Side-chain chemistry of an antibody Fv against a Caulobacter DeoR-type protein

The target was a Caulobacter protein containing a DeoR-type helix-turn-helix domain, and the sequence used may represent only one domain of it.

Target sequence: MPGCGSPRRTATSCHMVIVAPTAFSKDMTSFALDSALSSSSTTADLQPHAGIATRAGADFLLDQLVEGAASHDGDLLAALVLAALSSGNCAHLPADRFATLDNPPPDRDRRPVSVRQIAQSLGQPYETVRRRFVALEAAGLVVRRGRGGFIVPEAADRSKERLDAARRTHGKIQRLLKTLQALERR

The binder was an antibody Fv, made of heavy and light variable domains.

Starting design: VH: EVQLVQSGAEVKKPGESLKISCKGSGYTFKNLGIGWVRQMPGKGLEWMGIINIGYHVTRYSPSFQGQVTISADKSITTAYLQWSSLKASDTAMYYCARHTSIDTPSGLALWGQGTLVTVSS VL: DIVMTQTPLSSPVTLGQPASISCRSSQSFDQDDFGNTLSWLQQRPGQPPRLLIYEVSKRASGVPDRFSGSGAGTDFTLKISRVEAEDVGVYYCMQYYSAPYTFGGGTKVEIK

Predicted complex (target, then binder):
């Protein structure tokens, strides 16, 4: 398979479980029209399930975004900055090495990421992201690692609040998985 | 009309415990960063640490780690600085200040009036 | 720890004349990293400190425009364009670039 970088996506944060949003593309409108024209194919058999799965994923994503913003006084961008940093810090780690919630990666295994890299990944102005880094660093949720790099420290992941949030997210993922598995039995 | 109001001056003997307070008033807030600063008599300012009340995260300067306890009660928007066993060298003015937060990226912006702690035999 | 060195230690100034206070950090503040997160505080006699300037050059609310800040990297300056009687006190720079946060030793401004 040429061009397949990695079928195993390890781009999740160390304990953050926000899934990248792609579910509401314009393709749903175009797909519906094509489905009417191809009702006798295998793709027609999957279209009702694709709509249900897409809505379930969107509901999960919205729940996560609302919870994240609430954790930061309604500042969704602060939540996204922290999530993007956590994801970037741990994207290189094998998926199974730190599998349990009580065993987050230690600081030394976390890859530092710069303010500018996070701003670029979020498509946000540098100054907008920098102000949030300054505030998050003062709060101890972000720490400096080497020159020009930052991590979400293991100590932040071990807090009661973040561990409880990770447990809630895991529960939501299990419910989503059950929904998707039920669709497959059809 | 946002204010930080500190508890009153204290006169203590070495070995005694002490807990001083810093209460925010005029606030409606969820994530308040309160920093503590020491000023020894006739000396400059020393950053002791911060508590972020909303995140429940406390951070100490290495010079003060293990020497004091910084804590908070979110329900009454109050931060605390506490000694389990005071020393004469703890005699100083202690300030609280609103620390850099997501909505206030300006360092130590709003200062309390100070609490004078005197520790003598 | 980042050491902040202030000069002069004392700045006696004739009323209405300018004053200039220097603050030097032991480490350069990286613009691509965090920016220049440096503040200037004023402590009048018998009072708590008061924020004057943050992020090098931004005046805090209610601070007169005779106060200005400049600098980058390791070298920062507070200027008072025309010193007034109420400007008597001790001035501190503070870095919040890297914890632990640290202050300069202070500069006493007084009217001669």
């Amino acid at each position: 398979m040429p061009g397949c970088g990695s079928p195993r996506r390890t781009a999740t944060s160390c304990h953050m479980v926000i899934v990248a949003p792609t579910a509401f593309s314009k393709d749903m409108t175009s797909f519906a029209l094509d489905s009417a024209l191809s009702s006798s194919s295998t793709t027609a058999d999957l279209q009702p399930h694709a709509g249900i799965a897409t809505r379930a994923g969107a509901d999960f994503l919205l729940d996560q975004l609302v919870e994240g913003a609430a954790s930061h006084d309604g500042d969704l961008l602060a939540a996204l900055v922290l999530a993007a940093l956590s994801s970037g810090n741990c994207a290189h780690l094998p998926a199974d090495r730190f599998a349990t919630l009580d065993n987050p990666p230690p600081d030394r295994d976390r890859r530092p990421v710069s303010v500018r890299q996070i701003a670029q990944s979020l498509g946000q102005p540098y100054e907008t992201v920098r102000r949030r880094f300054v505030a998050l660093e003062a709060a101890g949720l972000v720490v400096r690692r080497g020159r020009g790099g930052f991590i979400v420290p293991e100590a932040a992941d071990r807090s009661k609040e973040r561990l409880d949030a990770a447990r809630r997210t895991h529960g939501k993922i299990q419910r989503l998985l059950k929904t998707l598995q039920a669709l497959e039995r059809r | 009309e946002v204010q930080l109001v500190q508890s009153g001056a204290e006169v203590k003997k070495p070995g005694e415990s002490l807990k001083i307070s810093c209460k925010g008033s005029g606030y409606t807030f969820k994530n308040l960063g309160i920093g503590w600063v020491r000023q020894m008599p006739g000396k400059g300012l020393e950053w002791m640490g911060i508590i972020n009340i909303g995140y429940h995260v406390t951070r100490y300067s290495p010079s003060f780690q293990g020497q004091v306890t910084i804590s908070a009660d979110k329900s009454i928007t109050t931060a605390y600085l506490q000694w389990s066993s005071l020393k004469a060298s703890d005699t100083a003015m202690y300030y609280c200040a609103r620390h850099t937060s997501i909505d206030t990226p300006s360092g130590l912006a709003l200062w309390g009036q100070g609490t004078l702690v005197t520790v003598s035999s | 720890d980042i050491v902040m060195t202030q000069t002069p230690l004392s700045s006696p100034v004739t009323l209405g004349q300018p004053a200039s206070i220097s603050c030097r950090s032991s480490q350069s503040f990286d613009q691509d990293d965090f920016g220049n997160t440096l503040s200037w505080l004023q402590q009048r006699p018998g009072q708590p400190p008061r924020l004057l300037i943050y992020e090098v050059s931004k005046r805090a609310s209610g601070v007169p425009d005779r106060f200005s800040g400049s600098g980058a990297g390791t070298d920062f300056t507070l200027k008072i364009s025309r010193v007034e009687a109420e400007d008597v006190g001790v001035y501190y720079c503070m870095q919040y670039y890297s914890a632990p946060y640290t202050f300069g030793g202070g500069t006493k401004v007084e009217i001669k």

The site centred on the target's helical stretch from Tyr126 to Ala139, where Arg130, Arg131 and Arg132 preceded a largely nonpolar surface. Around it lay the strands and loop from Arg144 to Phe150, the segment from Ala70 to Asp75, and Val115, Arg116 and Glu161.

Computation, not experiment, supplied every structure and every reported effect on binding. Binder residues are marked heavy or light, and unmarked residues belong to the target. Numbering is sequential along each chain. Each step was made on, and compared with, the reference, meaning the best design up to that point.

1. The mutant carrying heavy p.His56Lys, heavy p.His99Met and light p.Tyr96Trp was expected to bind the target less avidly than the reference, here the starting design. Heavy His56 had rested against Glu161 and light Tyr96 against Val134, while heavy His99 had only grazed Ala138. None of the replacements held a steady contact. The lost packing may explain the decline, but the cost could not be divided among the mutations, and all were dropped.

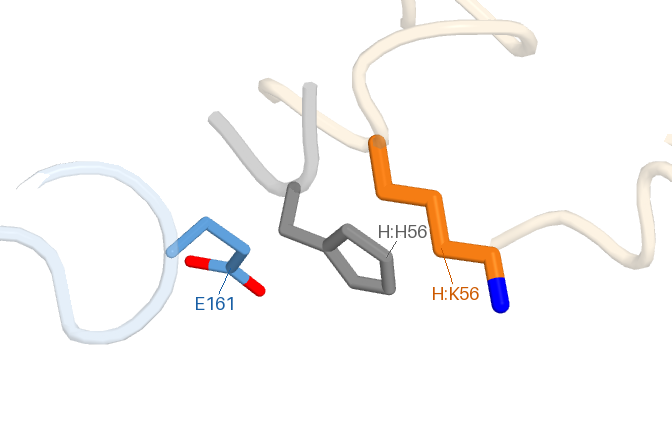
Heavy p.His56Lys is shown beside Glu161, with the old side chain gray, the new one orange and the target's residue blue. The close-ups each come from a single predicted structure, whose polar contacts are dashed; the text counts only contacts that most of the models share.

2. Against the target, light p.Phe34Tyr with light p.Tyr96Thr made for a far worse predicted binder. In CDR-L1, light Phe34 had nestled among Phe133, Val134, Glu137 and Phe150, and light Tyr96 had also met Val134. The variant could not be placed reliably and was discarded. An added hydroxyl in a mostly nonpolar patch, or the removal of a ring beside it, might have spoiled the fit.

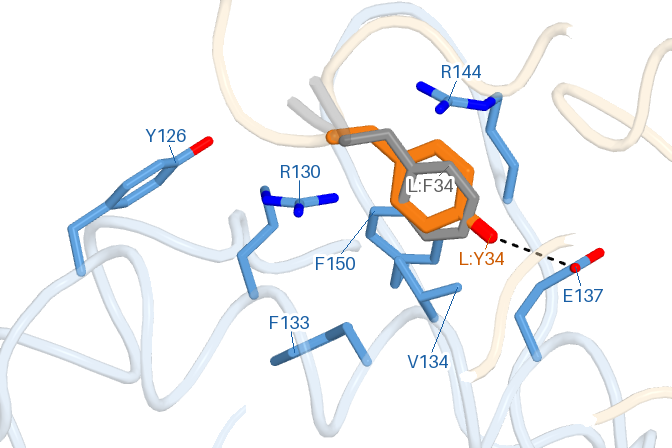
Light p.Phe34Tyr is shown with target residues including Phe133, Val134, Glu137 and Phe150.

3. Owing to heavy p.Lys30Thr, the complex was predicted to strengthen. In CDR-H1, the lysine had merely leaned on Asp73, whereas the threonine hydrogen-bonded to it. A short hydroxyl-bearing side chain apparently suited this aspartate better than a flexible, positively charged one. Elsewhere, light Asp32 switched its salt bridge from Arg116 to Arg144. This variant became the reference.

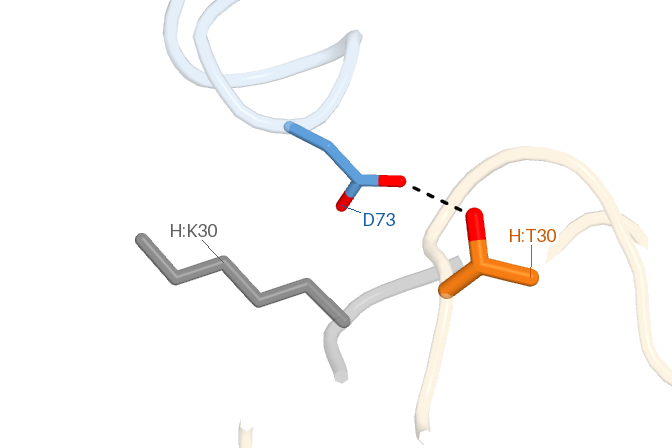
Heavy p.Lys30Thr is shown beside the target's Asp73.

4. Relative to the reference, heavy p.Asn52Ser with light p.Lys58Asn was predicted to bind about the same. Heavy Ser52 lay against Ala139, as the asparagine had. Light Asn58 removed a positive charge from near Arg131 but made little contact itself. Easing that repulsion brought no evident net benefit, and neither mutation was kept.

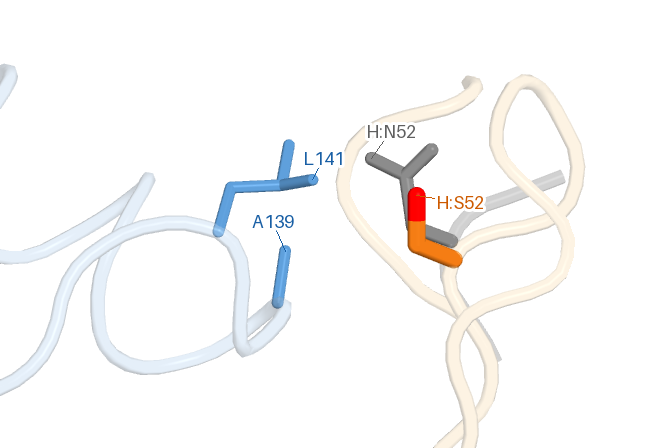
Heavy p.Asn52Ser is shown with the target's Ala139 and Leu141.

5. In the light p.Tyr97Asp variant, the modelled bond with the target was far weaker than in the reference. The CDR-L3 tyrosine had lain against Arg144 and hydrogen-bonded to it through its own backbone. Although aspartate can pair with arginine, no trustworthy arrangement of the complex emerged. The position seemed to need a broad ring more than an opposite charge, and the tyrosine stayed.

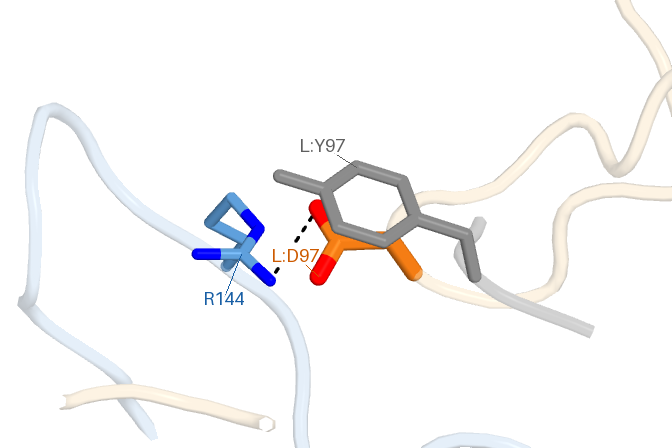
Light p.Tyr97Asp is shown beside the target's Arg144.

6. The heavy p.Leu32Tyr mutant was expected to bind less avidly than the reference. The CDR-H1 leucine had only brushed Ala135 and Ala139. Tyrosine reached Asp73 instead, while heavy Thr100 lost its contact with Ala135. The larger ring may have disturbed the packing of CDR-H3, and it was not retained.

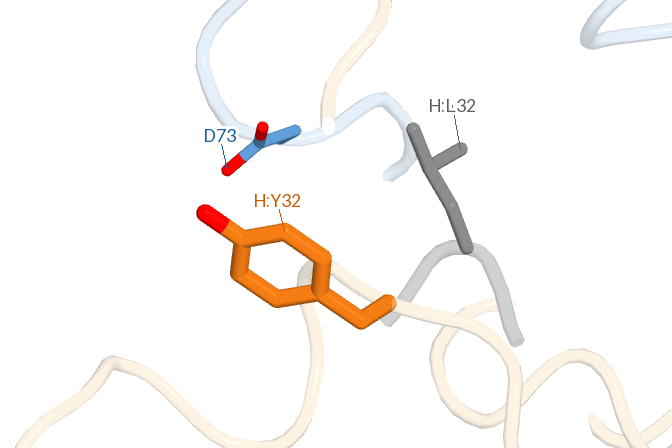
Heavy p.Leu32Tyr is shown near Asp73, with the old binder laid onto the new pose.

7. Against the target, heavy p.Gly54Gln with heavy p.His99Asp made for a better predicted binder. Heavy Gly54 had scarcely met Glu161, whereas glutamine gave CDR-H2 a side chain that reached Ser71. Heavy Asp99 made no steady contact, although nearby heavy Ile102 gained packing against Ala135. Either the added reach or an adjustment of CDR-H3 could have helped, and both mutations entered the reference.

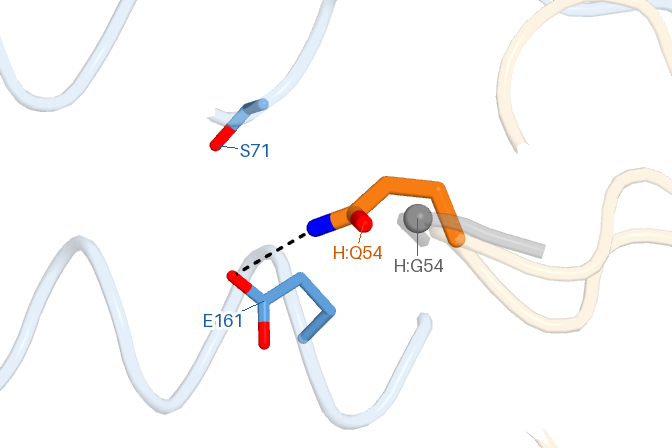
Heavy p.Gly54Gln is shown with the target's Ser71 and Glu161.

8. Owing to heavy p.Gln54Tyr, heavy p.Ile102Pro and light p.Phe34Tyr together, the complex was predicted to weaken greatly. Heavy Gln54 had touched Ser71, heavy Ile102 had met Asp75, Arg132 and Ala135, and light Phe34 had occupied the patch around Phe133 and Phe150. The variant gave no dependable structure and was set aside. It shared light Tyr34 with step 2, which cast suspicion on that hydroxyl without isolating its effect.

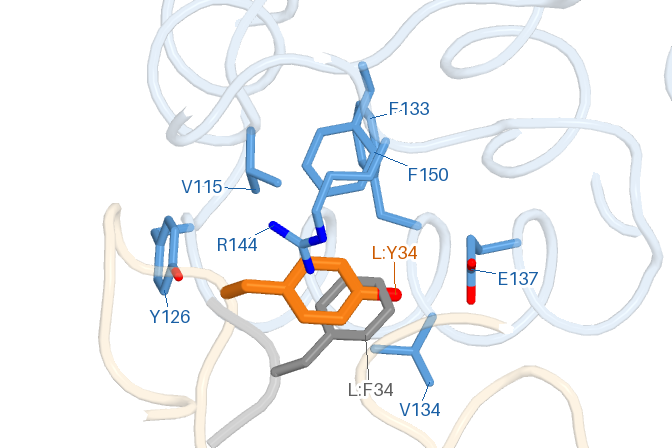
Light p.Phe34Tyr is shown with target residues including Phe133, Val134, Arg144 and Phe150.

9. Relative to the reference, light p.Asn36Val was predicted to bind worse. The CDR-L1 asparagine had hydrogen-bonded to Arg130, while valine, which lacks a polar side chain, found no lasting partner. Heavy Asn31 also lost its backbone bond to Asp73. New contacts elsewhere apparently failed to compensate, and the reference stood.

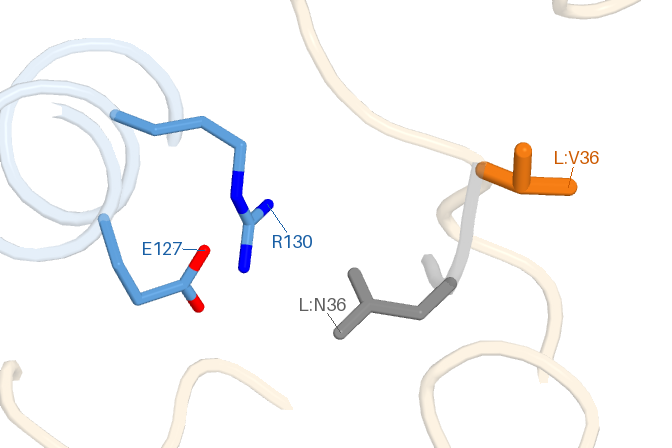
Light p.Asn36Val is shown with the target's Glu127 and Arg130.

10. In the heavy p.Arg59Asn variant, the computed bond with the target was weaker than in the reference. The CDR-H2 arginine had formed a salt bridge with Glu137 and a hydrogen bond to its backbone. Asparagine still touched Ala139 and bonded to the backbone of Ala138, but it no longer held Glu137. Arginine's length and charge probably suited this end of the helix, and it was retained.

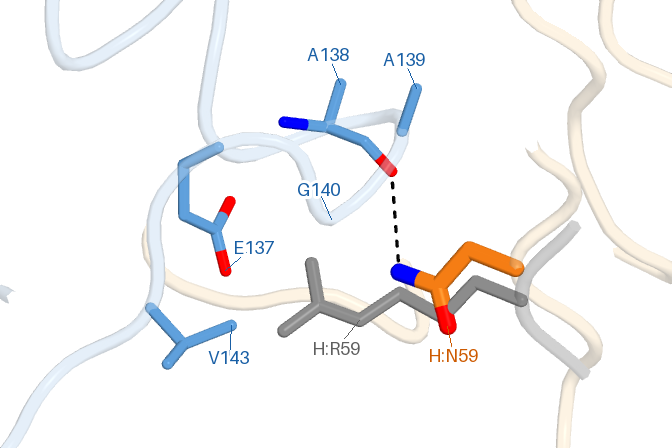
Heavy p.Arg59Asn is shown with target residues including Glu137, Ala138 and Ala139.

11. The mutant carrying heavy p.Phe29Tyr, light p.Asp32Trp and light p.Tyr97Trp was expected to bind more avidly than the reference. Light Trp32 traded the aspartate's salt bridge with Arg144 for packing across Arg144, Arg145, Gly146, Gly148, Gly149 and Phe150. Glycines leave the backbone exposed, which plausibly suited a flat indole ring. Light Trp97 preserved the packing and backbone bond with Arg144, and heavy position 29 remained at the fringe of Asp73. Heavy Gln54 also gained hydrogen bonds to the backbone of Ala70 and Ser71. This step could not apportion the credit, and all three mutations were carried forward.

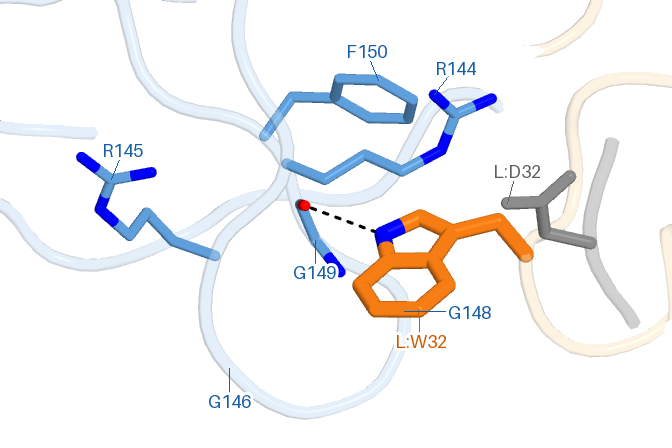
Light p.Asp32Trp is shown with the target's Arg144, Arg145, Gly146, Gly148, Gly149 and Phe150.

12. Against the target, heavy p.Asn31Ala, light p.Trp32Glu and light p.Gly35Phe made for a far worse predicted binder. Light Glu32 gave up the glycine-rich surface and made only a backbone bond to Tyr126. Heavy Ala31 lost the asparagine's hydrogen bond to the His72 backbone, although its own backbone bonded to Asp73. Light Phe35 pressed against Arg130, which the glycine had hardly reached. Losing the indole was a plausible but unproven cause, and the set was dropped.

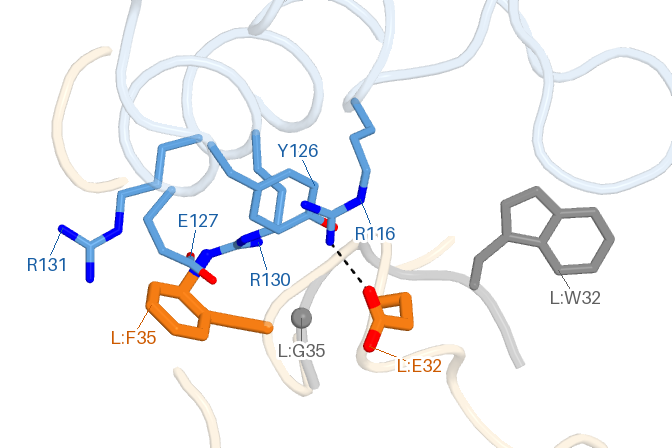
Light p.Trp32Glu and light p.Gly35Phe are shown near Arg116, Tyr126 and Arg130, with the old binder laid onto the new pose.

13. Owing to heavy p.Val57Tyr, the modelled complex weakened sharply. Valine had skimmed Ala139, whereas tyrosine settled against Ala139 and Gly140. Its CDR-H2 neighbours, however, lost contacts: heavy Gln54 with His72, heavy Tyr55 with Leu136, and heavy Arg59 with the Ala138 backbone. The extra bulk probably unseated the loop, and the valine stayed.

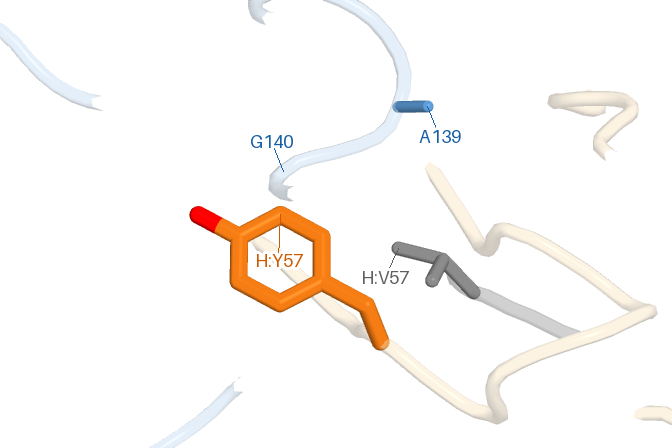
Heavy p.Val57Tyr is shown with the target's Ala139 and Gly140.

14. Relative to the reference, heavy p.Arg59Tyr with light p.Phe34Leu was predicted to bind far worse. Heavy Arg59 had bonded to the backbone of Glu137 and Ala138, but tyrosine held no steady contact. Light Leu34 still met Phe133, Val134 and Phe150, yet fell short of Glu137 and Arg144. Either loss could have mattered, and neither mutation was kept.

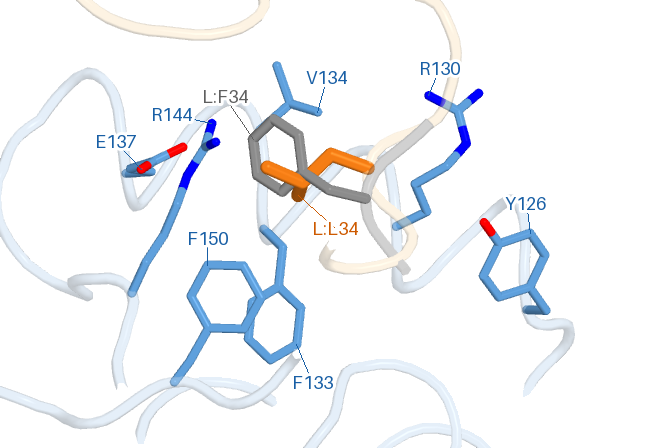
Light p.Phe34Leu is shown with target residues including Phe133, Val134, Glu137, Arg144 and Phe150.

15. In the heavy p.Asp103Ala variant, the predicted bond with the target was far weaker than in the reference. The CDR-H3 aspartate had formed a salt bridge with Arg132 and, through its backbone, a hydrogen bond to Arg131. Alanine only grazed these residues and Asp75. The binder also shifted, losing contacts with Ala70, His72 and Asp73. The charge pair therefore seemed to anchor the heavy chain, and the aspartate was retained.

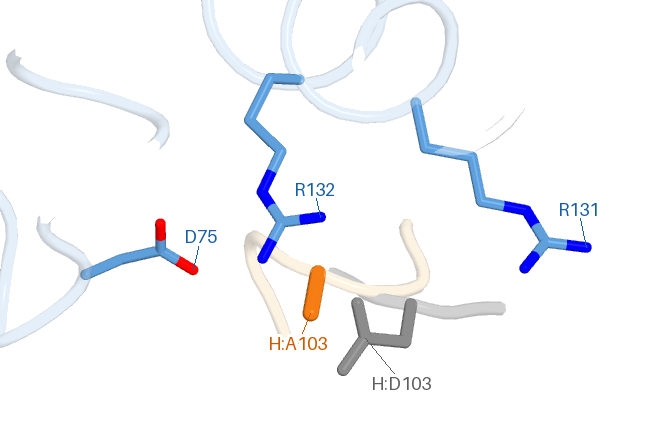
Heavy p.Asp103Ala is shown with the target's Asp75, Arg131 and Arg132.

16. The light p.Trp97Tyr mutant was expected to bind far less avidly than the reference. Tyrosine kept the backbone bond to Arg144 but lost the packing, and several heavy-chain contacts rearranged. Reversing this part of step 11 alone indicated that the tryptophan mattered in this background, and it stayed. Tyrosine had packed against Arg144 in earlier designs, however, so the contacts only partly explained the size of the drop.

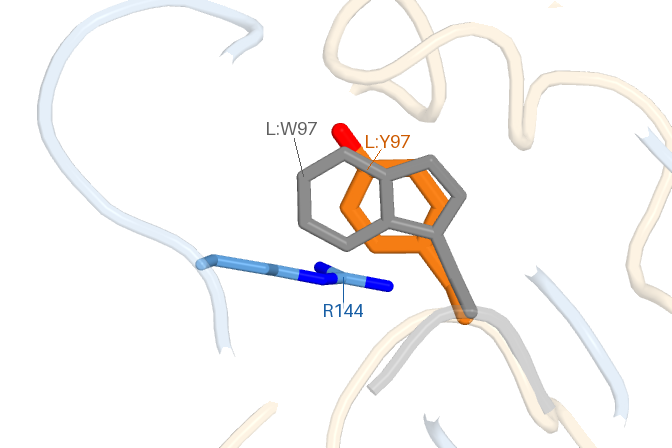
Light p.Trp97Tyr is shown beside the target's Arg144.

The best design overall was that of step 11, which was predicted to bind far better than the start. It carried heavy p.Phe29Tyr, p.Lys30Thr, p.Gly54Gln and p.His99Asp, together with light p.Asp32Trp and p.Tyr97Trp.

Final design: VH: EVQLVQSGAEVKKPGESLKISCKGSGYTYTNLGIGWVRQMPGKGLEWMGIINIQYHVTRYSPSFQGQVTISADKSITTAYLQWSSLKASDTAMYYCARDTSIDTPSGLALWGQGTLVTVSS VL: DIVMTQTPLSSPVTLGQPASISCRSSQSFDQWDFGNTLSWLQQRPGQPPRLLIYEVSKRASGVPDRFSGSGAGTDFTLKISRVEAEDVGVYYCMQYWSAPYTFGGGTKVEIK

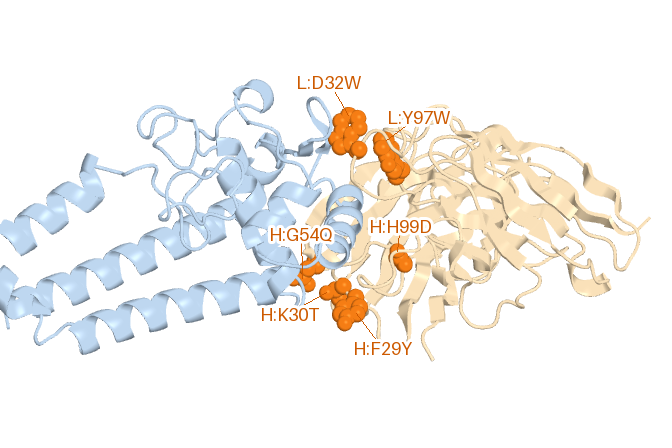
The whole final complex is shown with the target pale blue, the binder pale orange and the side chains that differ from the start as orange spheres.

On the light chain, the predictions favored aromatic surfaces: light Trp97 against Arg144 and, on evidence from combined mutations only, light Trp32 over the glycine-rich turn and light Phe34 beside Phe133 and Phe150. They also favored a polar partner for Arg130, as light Asn36 had provided. On the heavy chain, they favored well-placed polar groups: heavy Thr30 for Asp73, heavy Arg59 for the helix end around Glu137, heavy Asp103 for Arg132 and, less certainly, heavy Gln54 for the backbone of Ala70 and Ser71.

The predictions argued against bulky rings at heavy positions 32 and 57, aspartate at light position 97, and removal of the charged side chains at heavy positions 59 and 103. Tyrosine at light position 34 remained suspect. Against this target, a new contact was favored most clearly when it left the neighbouring anchors in place.